# Side-chain variants of a minibinder against bacterial ATP synthase subunit delta

Target, bacterial ATP synthase subunit delta: MKGGTAAHRYAKALFGLAQDEHRHREVRVELENLVSLFEGSRELRDTLLTPLHPAAERKSALRAISGGASTSALVQNFVSYLIDQRRLIDFGAIADAYGEFADEAEGMVTAEIVAASPLDDRRKDRLRRALSERTGQEVRLEIEVDPALIGGAVAKVGDLVFDGSLRTQLGQLRAALTGTGTSVTKGS

Starting binder: SQVEKEHYGNFRKLVMGDIDAIAPKNEEIAQRLIDLMAELKAKIEEIKEKYKDDPELQEIELNKLFIAMRVKRQAILDDYAEILANQ

All structures here are computer models, and the effects on binding are predicted from them, not measured.

## 1. Arg70→Thr

Arg70, on the binder's third helix, lies against target Asn77 and Tyr81, hydrogen-bonds to Ser80 and forms a salt bridge with Asp84. For predicted binding, Arg70→Thr is severely detrimental.

The variant has no reliable modelled placement on the target. Threonine is probably too short to reach arginine's polar partners, and the starting design is kept.

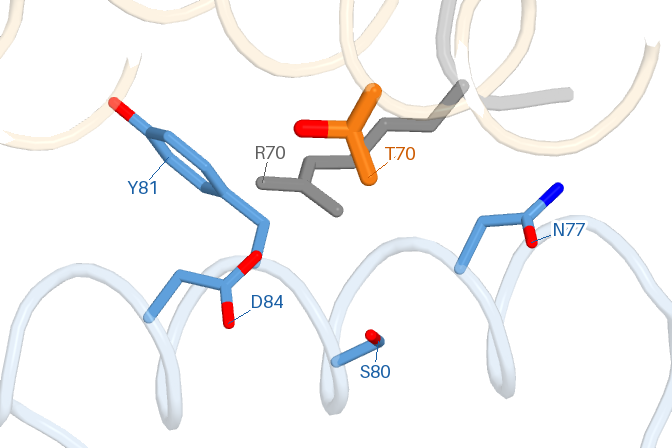
Arg70→Thr, with the old side chain in gray, the new one in orange, and target Asn77, Ser80, Tyr81 and Asp84 in blue. Only one of the repeated predictions is pictured each time, with dashes for its possible hydrogen bonds; a bond that most other predictions lack is treated as absent in the text.

## 2. Ile67→Leu

Binder Ile67, a turn earlier, sits against target Leu17, Phe78 and Tyr81. Ile67→Leu appears to impair modelled binding.

Leucine keeps Leu17 and Phe78 and adds target Leu14, Leu74 and Asn77, but neither it nor binder Asn63 now packs against Tyr81. Isoleucine's shape seems to matter more than the added contacts, so it stays.

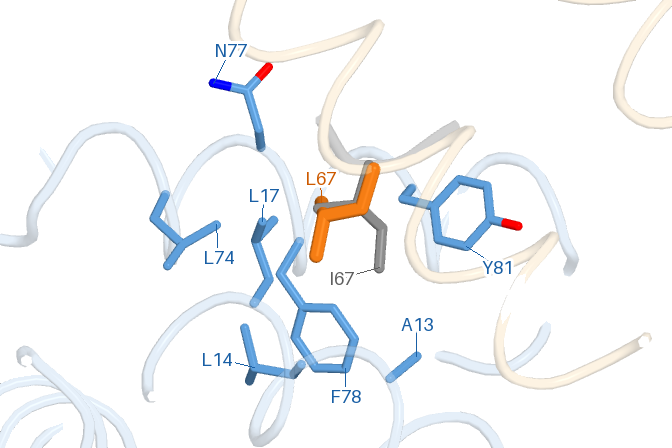
Ile67→Leu among target Leu14, Leu17, Leu74, Asn77, Phe78 and Tyr81.

## 3. Lys64→Leu

Lys64, also on the third helix, rests on target Ala13, Gly16 and Leu17. Lys64→Leu is expected to leave the binder holding the target far less tightly.

No trustworthy complex emerges, and lysine is retained. Leucine might seem suited to such nonpolar neighbours, so the contacts do not explain the loss.

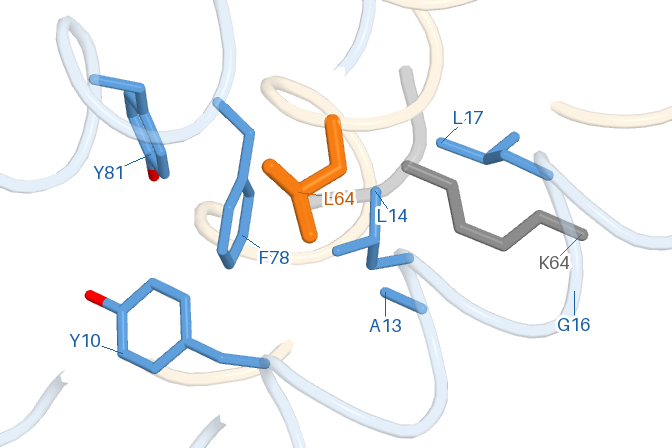
Lys64→Leu beside target Ala13, Gly16 and Leu17.

## 4. Val71→Ser

Binder Val71, further along the helix, touches target Leu74 and Asn77. With Val71→Ser, predicted affinity falls sharply.

The binder's position becomes uncertain. A small, polar serine probably cannot cover Leu74 as valine's methyl groups do, and the mutation is dropped.

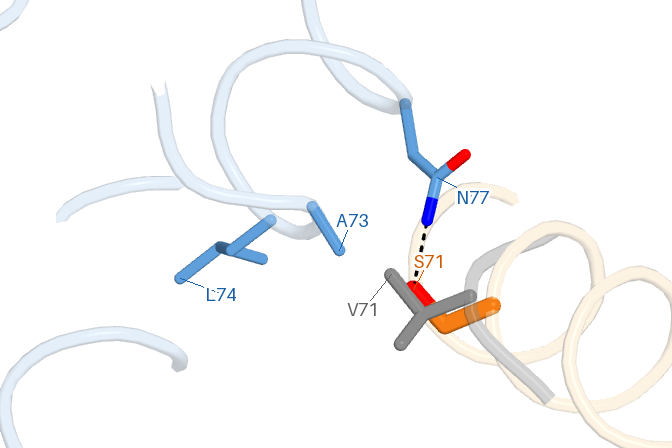
Val71→Ser near target Ala73, Leu74 and Asn77.

## 5. Val71→Arg

The same valine, next to target Leu74 and Asn77, now becomes a long, charged residue. The binder carrying Val71→Arg is predicted to fall far short of the best design so far, still the starting sequence.

Again there is no dependable binding mode. Together with serine, this suggests that the site prefers a compact nonpolar group, and valine remains.

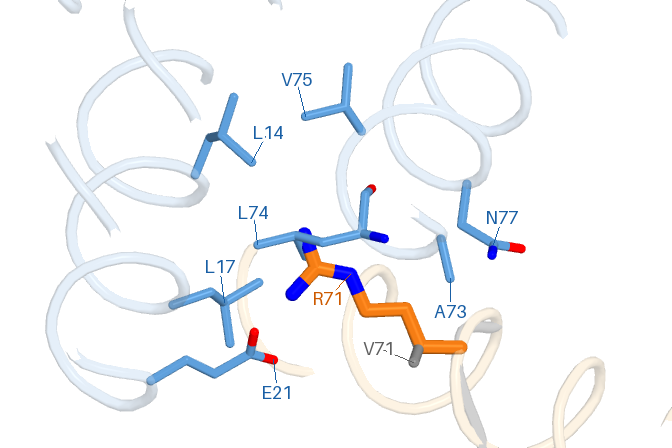
Val71→Arg laid onto the earlier design's pose, with target Leu17, Glu21, Leu74 and Asn77.

## 6. Ile67→Tyr

An aromatic ring replaces binder Ile67 amid target Leu17, Phe78 and Tyr81. Placed in the best design so far, Ile67→Tyr shifts computed binding very unfavorably.

The variant cannot be placed with confidence and is set aside. Tyrosine is plausibly too bulky, and its tip too polar, for this hydrophobic site.

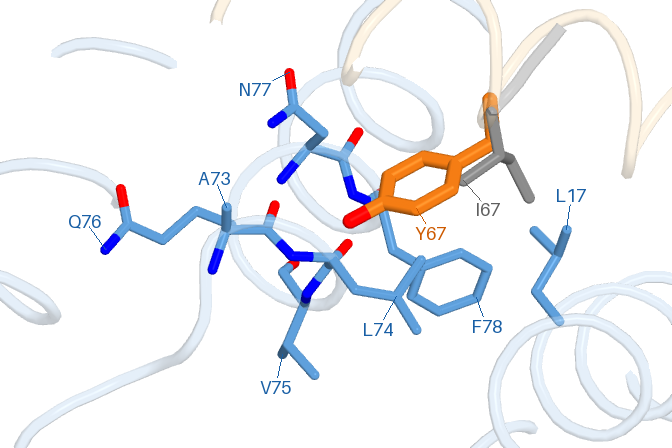
Ile67→Tyr laid onto the earlier design's pose, with target Leu17, Leu74, Asn77 and Phe78.

## 7. Lys64→Met

Methionine offers a flexible, unbranched substitute for binder Lys64 over target Ala13, Gly16 and Leu17. For predicted binding, Lys64→Met is highly detrimental.

No convincing complex is found, so Lys64 stays. Since both nonpolar replacements fare badly, lysine's charged end may matter, although its starting contacts do not show how.

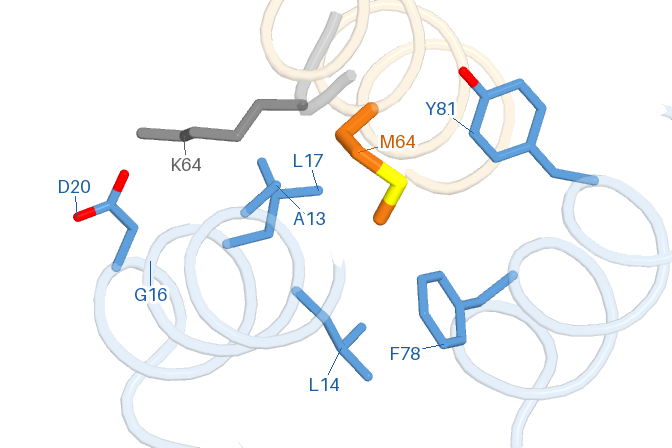
Lys64→Met with target Ala13, Gly16, Leu17 and Asp20.

## 8. Arg70→Lys

This mutation preserves the charge of binder Arg70, which meets target Asn77, Ser80, Tyr81 and Asp84. Arg70→Lys appears to weaken binding in the model.

Lysine keeps the packing and the Asp84 salt bridge, but loses the Ser80 hydrogen bond and lies near the like charge of target Lys59. A salt bridge alone seems insufficient to match arginine, which is kept.

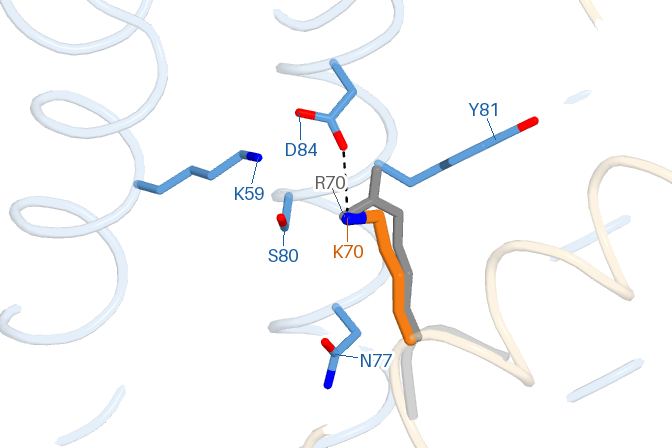
Arg70→Lys with target Lys59, Asn77, Ser80, Tyr81 and Asp84.

## 9. Ala68→Met

Ala68, on the binder's third helix, only grazes target Leu17. Ala68→Met is expected to leave the binder holding the target more tightly.

Methionine reaches Leu17 and packs against it, probably burying nonpolar surface that alanine leaves exposed. This variant becomes the best design so far.

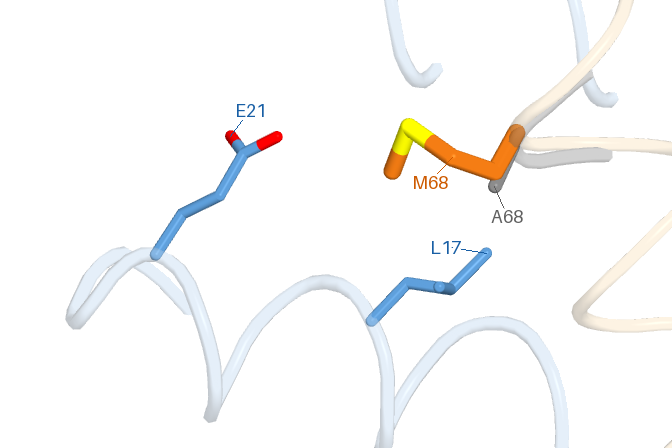
Ala68→Met beside target Leu17 and Glu21.

## 10. Arg70→Tyr

In the Met68 design, binder Arg70 still contacts target Asn77, Ser80, Tyr81 and Asp84, with the positive target Lys59 close by. With Arg70→Tyr, predicted affinity rises.

Tyrosine lies against Asn77, Ser80, Tyr81 and Asp84 and hydrogen-bonds to Asp84, while binder Asn10 gains a hydrogen bond to target Gln85. Broader packing and relief of charge repulsion likely outweigh the lost salt bridge. Tyr70 is carried forward.

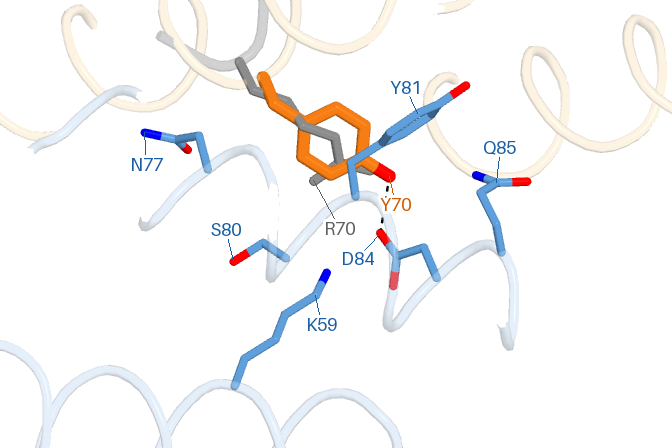
Arg70→Tyr with target Lys59, Asn77, Ser80, Tyr81, Asp84 and Gln85.

## 11. Ile60→Gln

Binder Ile60, earlier in the third helix, nestles against target Arg9, Lys12 and Ala13. The binder carrying Ile60→Gln greatly underperforms the best design so far in predicted binding.

Glutamine merely brushes target Asn77, and binder His7, Asn10 and Asn63 each lose an interaction, suggesting that the binder shifts. Isoleucine, which stays, may anchor it against Ala13 and the nonpolar stems of Arg9 and Lys12.

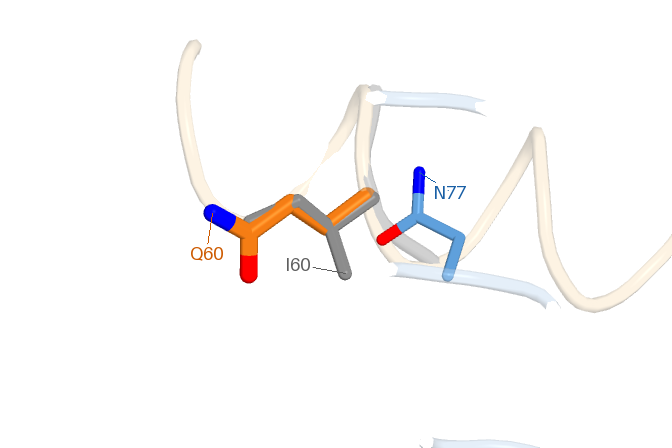
Ile60→Gln with target Asn77, the old binder laid onto the new pose.

## 12. Asn63→Ile

Binder Asn63, a turn from Ile60, touches target Tyr10 and hydrogen-bonds to Tyr81. Placed in the best design so far, Asn63→Ile shifts computed binding favorably.

Isoleucine packs against target Arg9, Tyr10, Ala13 and Tyr81. This wider nonpolar contact apparently more than repays the loss of hydrogen bonds both here and between binder His7 and target Gln85. Ile63 joins Met68 and Tyr70.

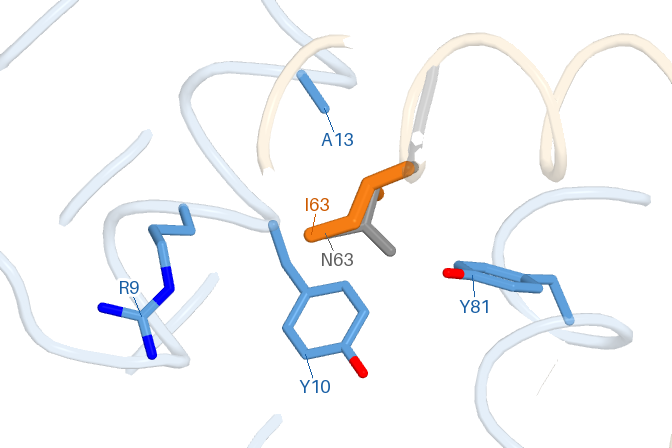
Asn63→Ile among target Arg9, Tyr10, Ala13 and Tyr81.

## 13. Glu59→Tyr

Glu59, on the binder's third helix, leans on target Arg9 and forms a salt bridge with it. For predicted binding, Glu59→Tyr is roughly neutral.

Tyrosine still lies against Arg9, and binder Glu56 now does too, so packing may offset the missing salt bridge. With no clear gain, Glu59 is kept.

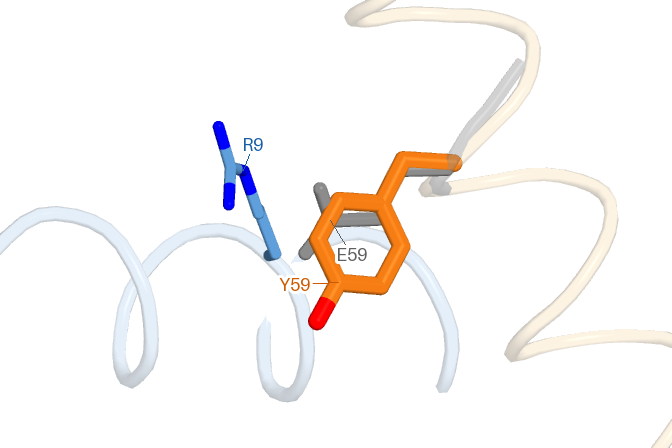
Glu59→Tyr beside target Arg9.

## 14. Tyr70→Ile

Binder Tyr70 covers target Asn77, Ser80, Tyr81 and Asp84, hydrogen-bonding to the last. Tyr70→Ile appears to impair modelled binding severely.

Isoleucine touches only Asn77 and Tyr81. Binder Asn10 also loses a hydrogen bond to the backbone of target Asp84, and binder Val71 no longer packs against target Leu74. Like threonine, isoleucine probably lacks the reach this position needs, so tyrosine remains.

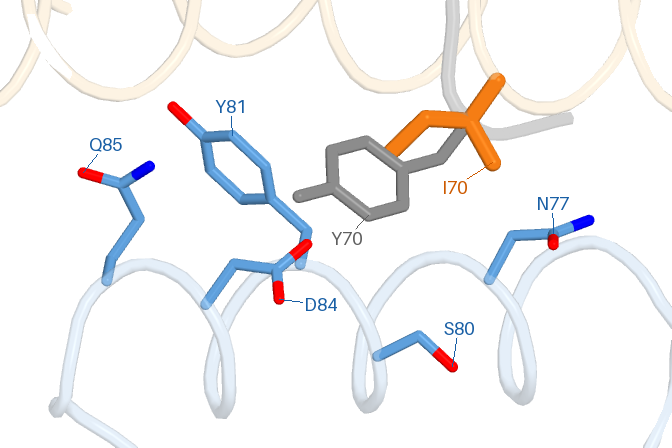
Tyr70→Ile with target Asn77, Ser80, Tyr81, Asp84 and Gln85.

## 15. Ile67→Gln

A polar amide replaces binder Ile67 against target Leu17, Phe78 and Tyr81. Ile67→Gln is expected to leave the binder attached far less tightly.

Glutamine touches the same residues, though binder Tyr70 loses its packing against target Asn77. The likely cost is burying an amide without a hydrogen-bonding partner. Ile67 is retained.

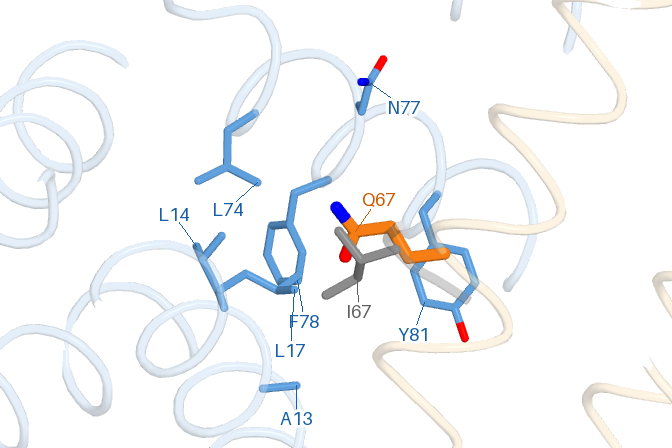
Ile67→Gln among target Leu17, Asn77, Phe78 and Tyr81.

## The final design and what the target wants

The best design overall carries Asn63→Ile + Ala68→Met + Arg70→Tyr. It is predicted to bind far better than the start, and its interface is modelled with confidence.

Final binder: SQVEKEHYGNFRKLVMGDIDAIAPKNEEIAQRLIDLMAELKAKIEEIKEKYKDDPELQEIELIKLFIMMYVKRQAILDDYAEILANQ

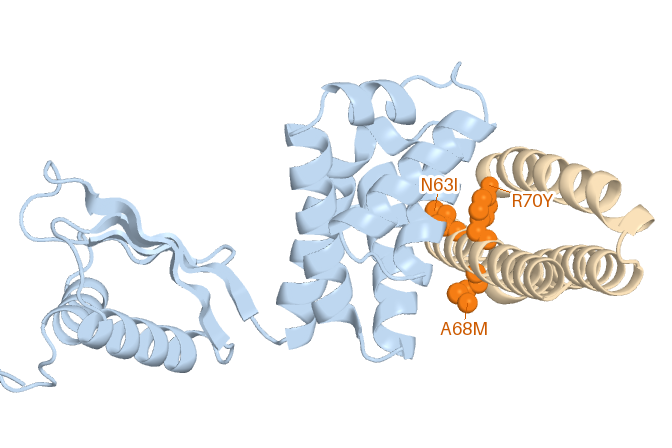
The final complex, with the target in pale blue, the binder in pale orange, and Ile63, Met68 and Tyr70 as orange spheres.

The predictions favor a largely nonpolar face on the binder's third helix, set against the target's helical surface around Ala13, Leu17 and Tyr81. On the binder, they favor isoleucine at 60, 63 and 67, a longer nonpolar residue such as methionine at 68, and a compact valine at 71. Position 70 does best with tyrosine, which combines broad packing with a hydrogen bond to target Asp84.

Binder position 64 prefers lysine to the nonpolar residues tried, while 59 accepts glutamate or tyrosine. Binder His7 and Phe66 contact target Tyr81, and binder Asn10 bonds to target Asp84 and Gln85, but no variant tests these positions.

The predictions disfavor polar replacements at binder positions 60, 67 and 71, changes of shape or bulk at 67, and short, branched side chains at 70.